# A nanobody against the endoribonuclease YbeY

The target was YbeY, an endoribonuclease from a Bacillota bacterium; the sequence used may represent a single domain.

Target sequence: MQLQLFYEQEFEGAGDLAFLVNQTAQAVEEAFSTSFPKECYNVIVASEGLVRQLNRDFRHNDSVTDVLSFPLGAGDEITGEIYICWRRVESQAQEYGHSRQREFCFLLVHGILHLLGYDHGEEPNPEMRAMEEKILARLNLGRV

The binder was a 112-residue nanobody, numbered here sequentially along its chain.

Starting design: EVQLVESGGGLVQAGGSLRLSCVASGIENISNLMAWYRQPPGNERDWVATIRIVYPSYADSVKGRFTVSRDNAKNTLYLQMNSLEPEDTATYYCWDAGRQIWGQGTLVTVSS

Computed backbone of the complex, before any changes:
């Protein structure tokens, strides 16, 4: 599995997330016992404005959200894109009492699992939640 | 039943501009990945531009002169072509990657 990190703009307090993105990819591979050699995703750290625009234009929902995942198919070397709203990382980390790094990795794992096929009907999906917890445990980010 | 129809091709002088459109019918939305290709006379089909969700990619030969964009509400893909050169003469095809379907093409002729 190959993840490439991009920033829509500079985000105060984000720092360099490349290490966490790489660790997340490794944790996913370990949890599934496979490298996913055909999965190549762009991960974009995005503003509220961009995720609202994408949610409106592609999901017909004119609101801000925390993460959006888009499969791209076989026509490109990049097979999926994940947009993570940095403002939502900050606010949700504060609300839940987690580090911003842990919240970012949670949203990233959530986005990856949707691209891997955990996007069927029911929310919350118990199988998806169990896999999220398994992957997050391997990241060992701590509670704070 | 799903069809892509390109339009906006024609004869233009070098240095001129054209805007191509690709309208999809028989579907509610064009795919997340869309592209433009072109086939010069007597040659193979070459990649021109790809648009993903937000960020496009371009062939080196068209960078800075061509702009791809999408309007999901209109099921339309656009190619704005500026500073056209005789080597841009080709039939231009739109491609819906998710459905793996091609349009019929629109001819662009750039005269010197």
């Amino acid at each position: 599995m190959q993840l490439q990190l991009f920033y829509e703009q500079e985000f105060e307090g984000a720092g360099d997330l490349a290490f966490l993105v790489n660790q997340t990819a490794q944790a996913v591979e370990e949890a599934f016992s496979t490298s996913f050699p055909k999965e190549c995703y762009n991960v974009i750290v995005a503003s509220e404005g961009l995720v609202r625009q994408l949610n409106r234009d592609f999901r017909h929902n004119d609101s801000v959200t925390d993460v959006l995942s888009f499969p791209l198919g076989a026509g490109d070397e990049i097979t999926g894109e994940i947009y993570i709203c940095w403002r939502r990382v900050e606010s949700q980390a504060q609300e839940y009492g987690h580090s911003r790094q842990r919240e970012f990795c949670f949203l990233l794992v959530h986005g990856i699992l949707h691209l891997l096929g955990y996007d069927h009907g029911e929310e919350p999906n118990p199988e998806m939640r169990a896999m999220e917890e398994k992957i997050l445990a391997r990241l060992n980010l701590g509670r704070v | 039943e799903v069809q892509l129809v390109e339009s906006g091709g024609g004869l233009v002088q070098a240095g001129g501009s054209l805007r191509l459109s690709c309208v999809a019918s028989g579907i509610e939305n064009i795919s997340n990945l869309m592209a433009w290709y072109r086939q010069p006379p007597g040659n193979e089909r070459d990649w021109v531009a790809t648009i993903r969700i937000v960020y496009p990619s371009y062939a080196d030969s068209v960078k800075g002169r061509f702009t791809v964009s999408r309007d999901n509400a209109k099921n339309t893909l656009y190619l704005q072509m500026n500073s056209l050169e005789p080597e841009d003469t080709a039939t231009y095809y739109c491609w819906d990657a998710g459905r793996q379907i091609w349009g019929q093409g629109t001819l662009v002729t750039v005269s010197s």

The site on the target combined helical residues (Leu54, Phe58), strand residues (Ile44, Phe70, Pro71, Glu81, Tyr83) and a loop bearing Leu72, Gly75, Asp76 and Ile78. Each round changed the working design, the best so far, and was judged against it. All structures and outcomes here are a structural model's predictions, plausible but untested by experiment.

## 1. Tyrosine in place of Asn32

The binder's Asn32, in CDR1, hydrogen-bonded to the backbone of target Pro71. Tyrosine in its place was predicted to impair binding. The model found no reliable pose, leaving the cause unclear.

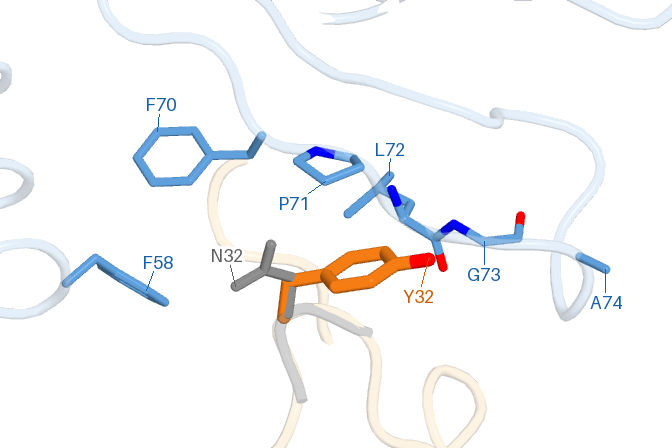
Tyrosine in place of Asn32, overlaid on the earlier pose near target Phe58, Phe70 and Pro71, with the old side chain gray, the new one orange and target residues blue. In every panel, a dashed line is a polar contact in that particular model; only those that persist from model to model count as bonds in the text.

## 2. Tryptophan in place of Tyr55, phenylalanine in place of Gln100

In the binder, Tyr55 of CDR2 rested on target Ile44, while Gln100 of CDR3 grazed target Ala74. Installing tryptophan and phenylalanine, respectively, was predicted to impair binding. The complex could not be modelled convincingly, and neither larger ring could be blamed individually.

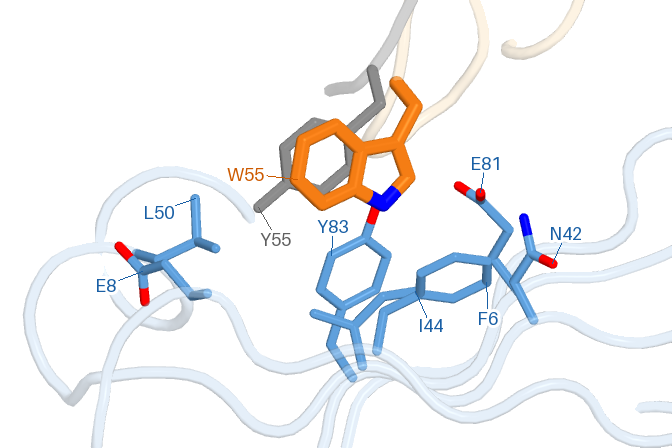
Tryptophan in place of Tyr55, overlaid on the earlier pose near target Phe6, Ile44 and Glu81.

## 3. Methionine in place of Tyr55

Methionine replaced the binder's Tyr55, exchanging the ring against target Ile44 for a flexible chain. The change was predicted to impair binding, and no dependable pose emerged to explain why.

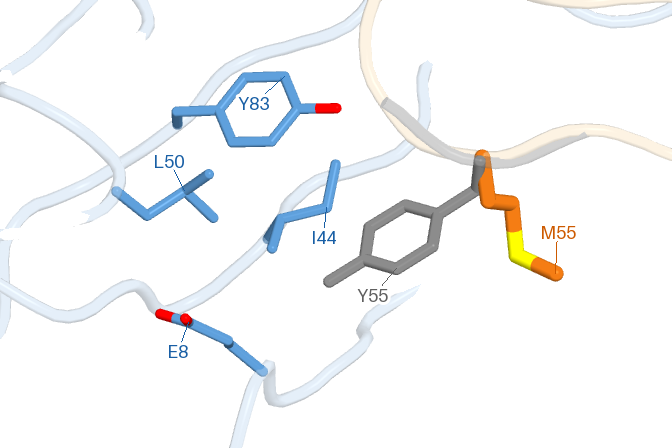
Methionine in place of Tyr55, overlaid on the earlier pose near target Ile44, Leu50 and Tyr83.

## 4. Threonine in place of Val54

The binder's Val54, in CDR2, lay against target Leu54 and Tyr83. Threonine, similar in shape but bearing a hydroxyl, was predicted to impair binding. The nanobody's placement became uncertain.

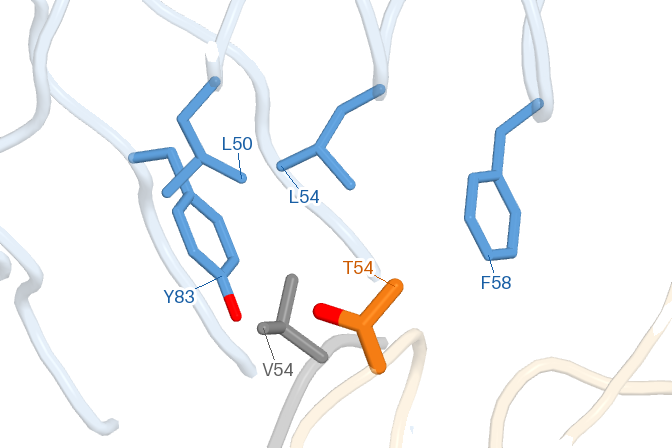
Threonine in place of Val54, overlaid on the earlier pose near target Leu50, Leu54 and Tyr83.

## 5. Arginine in place of Leu33

The binder's Leu33, in CDR1, contacted target Leu72, Gly75 and Asp76. With arginine there, predicted binding was essentially unchanged.

Arg33 formed a salt bridge with target Asp76 and hydrogen bonds to the backbone of Leu72, Gly73, Ala74 and Ile78. However, binder Trp95 lost touch with target Gly75. That loss and the cost of stripping water from a charged group may have offset the gains. The starting sequence remained the working design.

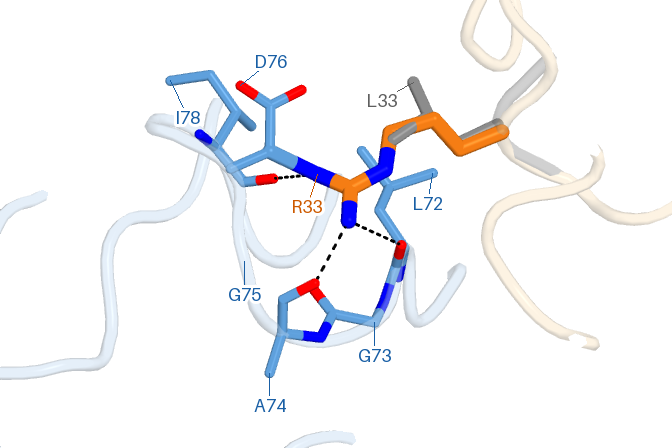
Arginine in place of Leu33, beside the target loop from Leu72 to Ile78.

## 6. Methionine in place of Ala97

The binder's Ala97, in CDR3, had no persistent target contact. A longer methionine was predicted to impair binding. Without a trustworthy pose, the reason stayed open.

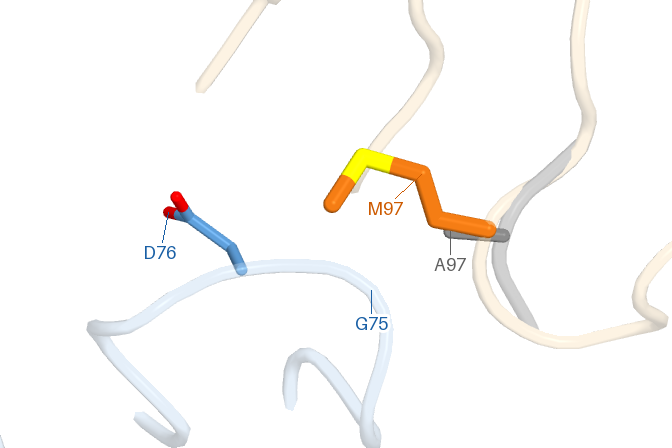
Methionine in place of Ala97, overlaid on the earlier pose near target Gly75 and Asp76.

## 7. Leucine in place of Ile53

The binder's Ile53, in CDR2, nestled among target Leu54, Phe58, Phe70 and Tyr83. Its isomer leucine was predicted to impair binding and gave no settled pose. This hydrophobic cluster may have been sensitive to where the side chain branched.

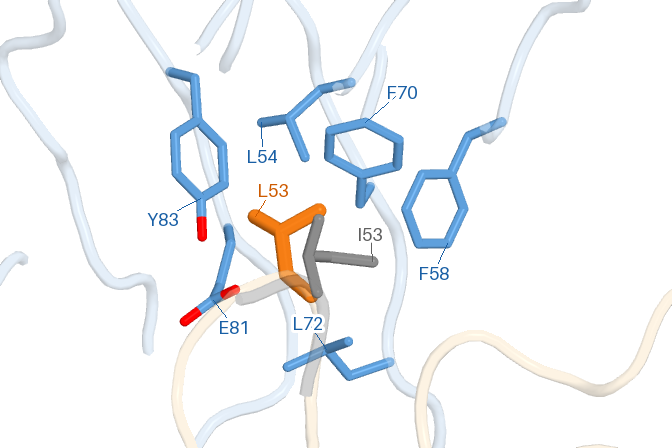
Leucine in place of Ile53, overlaid on the earlier pose among target Leu54, Phe58, Phe70 and Tyr83.

## 8. Arginine in place of Leu33, methionine in place of Tyr55

Arginine replaced binder Leu33, against the target's Leu72, Gly75 and Asp76, and methionine replaced binder Tyr55, against its Ile44. Together they were predicted to improve binding, and both entered the working design.

Arg33 hydrogen-bonded to the backbone of target Leu72 and Ala74 and lay against Gly75 and Asp76, while binder Trp95 again left Gly75. Met55 kept target Ile44 and also reached Phe6 and Glu81. Arginine's hydrogen-bond donors probably suited the loop's exposed backbone, and flexible methionine the strand surface. Neither had helped alone, so the gain belonged to the pair, though the contacts did not explain their interdependence.

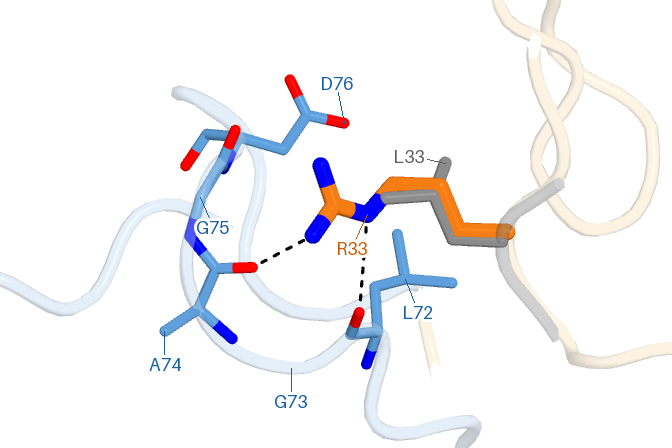
Arginine in place of Leu33, beside target Leu72, Ala74, Gly75 and Asp76.

## 9. Tyrosine in place of Asn32

With Arg33 and Met55 present, tyrosine again replaced binder Asn32, the hydrogen-bond partner of target Pro71's backbone. This time it was predicted to improve binding, and it was kept.

The ring lay against target Phe58, Phe70, Pro71 and Leu72, and the residue hydrogen-bonded to Arg59. In the binder's framework, Asn72 gained a hydrogen bond to target Asp57 and Arg70 left target Phe58; binder Ile53 also lost target Leu72. Covering this nonpolar patch probably outweighed the losses, but given round 1, apparently only once the earlier pair supported the pose.

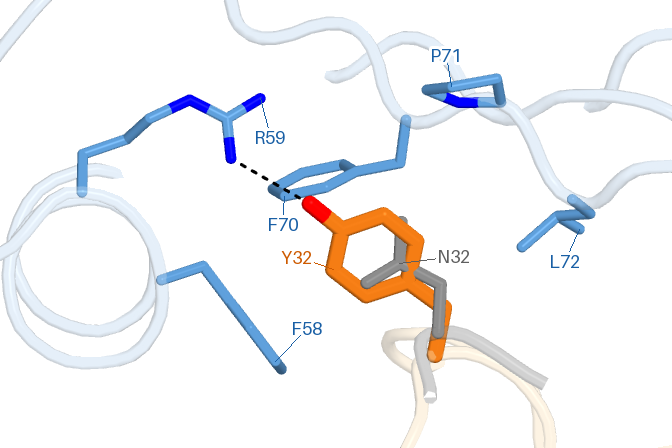
Tyrosine in place of Asn32, among target Phe58, Arg59, Phe70, Pro71 and Leu72.

## 10. Threonine in place of Val54

The binder's Val54 now touched target Leu50, Leu54 and Tyr83, and its backbone hydrogen-bonded to Tyr83. Threonine here was predicted to improve binding and joined the working design.

Thr54 gave up both target leucines but kept the packing and backbone bond with Tyr83, adding a side-chain hydrogen bond to it. Since the same change had fared poorly in round 4, the hydroxyl probably paid off only when the surrounding interface held it beside its partner.

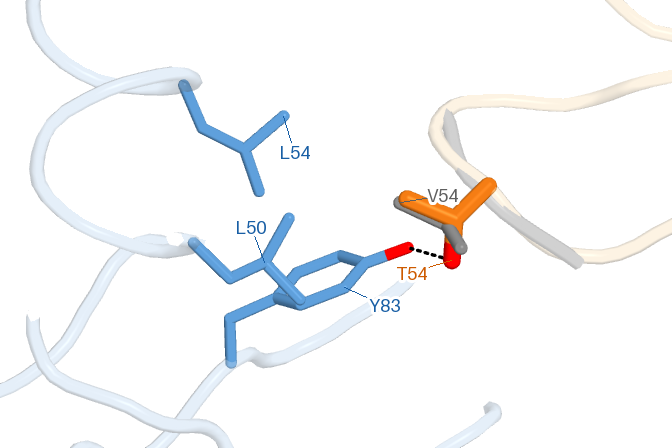
Threonine in place of Val54, beside target Leu50, Leu54 and Tyr83.

## 11. Methionine in place of Ala97

Methionine was tried again in place of binder Ala97, which still lacked a lasting target contact. The change was predicted to impair binding. Met97 only brushed target Gly75, while binder Arg33 gained packing against target Leu72. These contacts did not explain the decline; perhaps the long side chain found too little surface to bury.

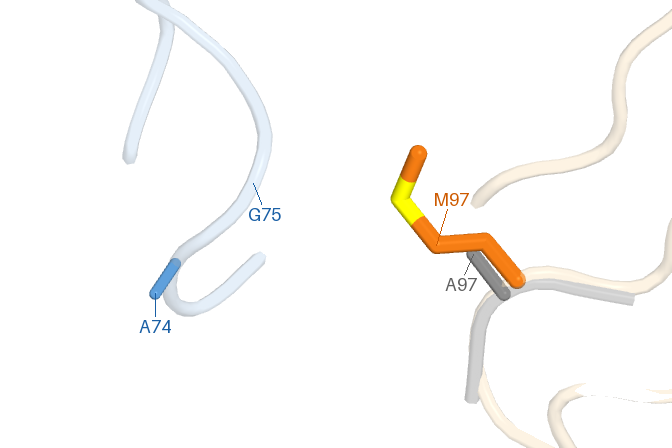
Methionine in place of Ala97, near target Ala74 and Gly75.

## 12. Serine in place of Asn29, methionine in place of Ala97

Serine replaced binder Asn29, a CDR1 residue that lightly touched target Asp57 and His60, and methionine replaced the non-contacting Ala97. The combination was predicted to impair binding.

Ser29 made no stable contact, Met97 skimmed target Gly75, and Arg33 again met target Leu72. Methionine had been unfavorable alone, so serine's own effect was uncertain.

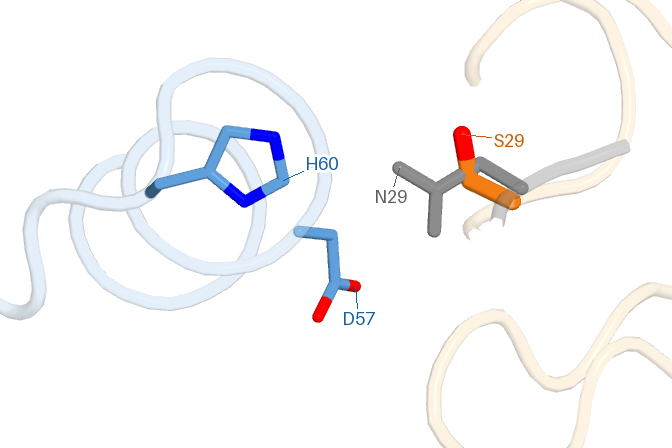
Serine in place of Asn29, near target Asp57 and His60.

## 13. Phenylalanine in place of Tyr32, lysine in place of Ile53

Phenylalanine replaced binder Tyr32, which contacted target Phe58, Phe70 and Pro71 and hydrogen-bonded to Arg59. Lysine replaced binder Ile53, which sat in the hydrophobic cluster with a backbone hydrogen bond to target Glu81. These changes were predicted to impair binding severely.

No credible pose remained. Placing a charge among nonpolar residues was a likely cause, but its effect could not be separated from losing the tyrosine hydroxyl.

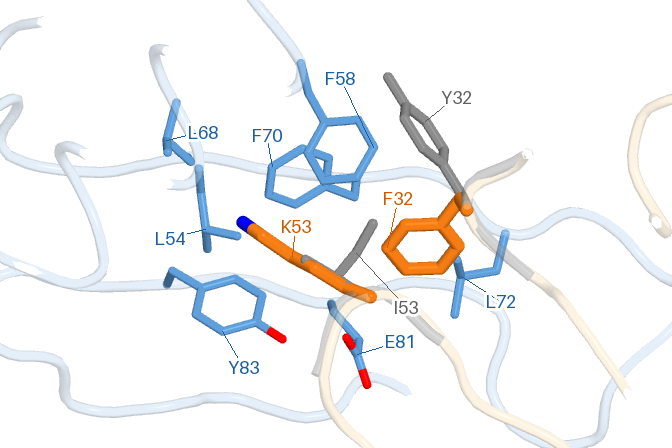
Phenylalanine in place of Tyr32 and lysine in place of Ile53, overlaid on the earlier pose near target Leu54, Phe58, Phe70 and Tyr83.

## 14. Leucine in place of Arg33, proline in place of Ile53

Leucine replaced binder Arg33, which hydrogen-bonded to target Leu72's backbone and contacted Gly75 and Asp76. Proline replaced binder Ile53 in the hydrophobic cluster. The pair was predicted to impair binding greatly, and the model could not place the nanobody with confidence.

Proline lacks an amide hydrogen and may have disrupted the backbone bond to target Glu81, while leucine could not reproduce arginine's side-chain hydrogen bonding. Either or both could have been responsible.

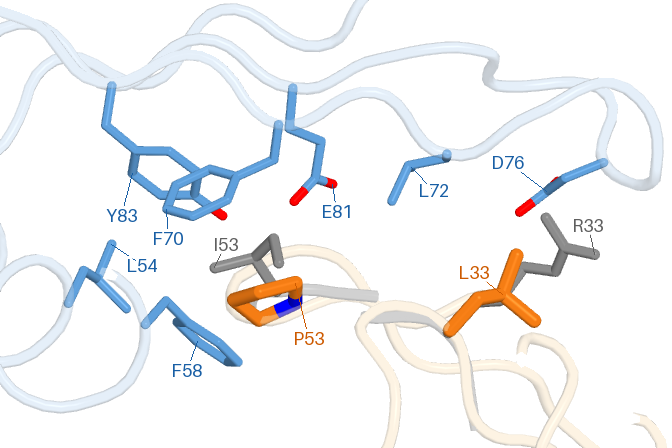
Leucine in place of Arg33 and proline in place of Ile53, overlaid on the earlier pose near target Phe70, Leu72, Asp76 and Glu81.

## 15. Asparagine in place of Ile53

Asparagine alone replaced binder Ile53, amid target Leu54, Phe58, Phe70 and Tyr83. It was predicted to impair binding sharply, leaving no well-defined pose. A small polar amide probably could not replace isoleucine's close hydrophobic fit.

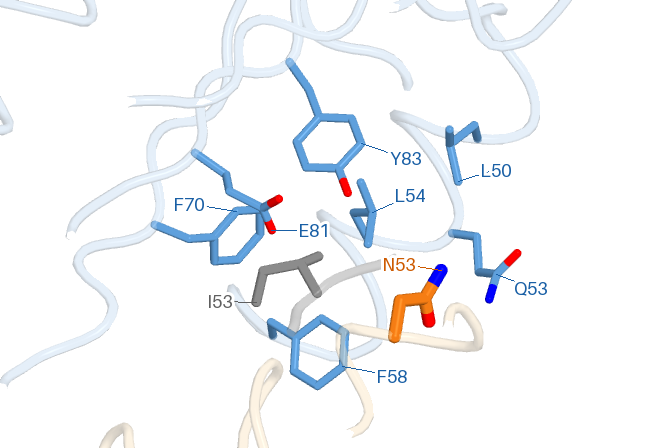
Asparagine in place of Ile53, near target Leu54, Phe58, Phe70 and Tyr83.

## What the target wants from a binder

The best design came from round 10 and carried Tyr32, Arg33, Thr54 and Met55. It had a confidently modelled interface and was predicted to bind far better than the starting design.

Final design: EVQLVESGGGLVQAGGSLRLSCVASGIENISYRMAWYRQPPGNERDWVATIRITMPSYADSVKGRFTVSRDNAKNTLYLQMNSLEPEDTATYYCWDAGRQIWGQGTLVTVSS

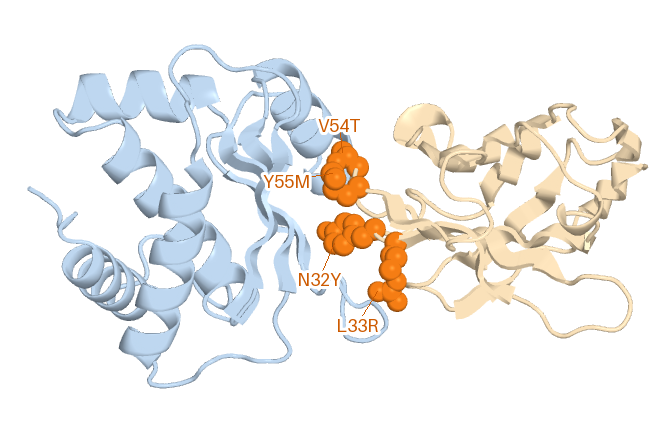
The whole final complex, with the target pale blue, the binder pale orange and side chains differing from the start as orange spheres.

The predictions favored a hydrophobic anchor, isoleucine at binder position 53, among target Leu54, Phe58, Phe70 and Tyr83. Around it they favored tyrosine at 32 to cover the adjoining nonpolar patch and reach Arg59, arginine at 33 for the loop backbone, threonine at 54 for Tyr83, and methionine at 55 for Phe6, Asn42, Ile44 and Glu81.

Unchanged binder residues completed the interface, though their importance went untested. Arg52 formed a salt bridge with target Asp76, Glu28 hydrogen-bonded to target His60, and Asn72 to target Asp57.

The predictions argued against methionine at 97 and against replacing Ile53, as every variant that did so fared worse, even with leucine. They also favored keeping the four changes together: none helped the starting design alone, and the gains at 32 and 54 appeared only with Arg33 and Met55 already in place.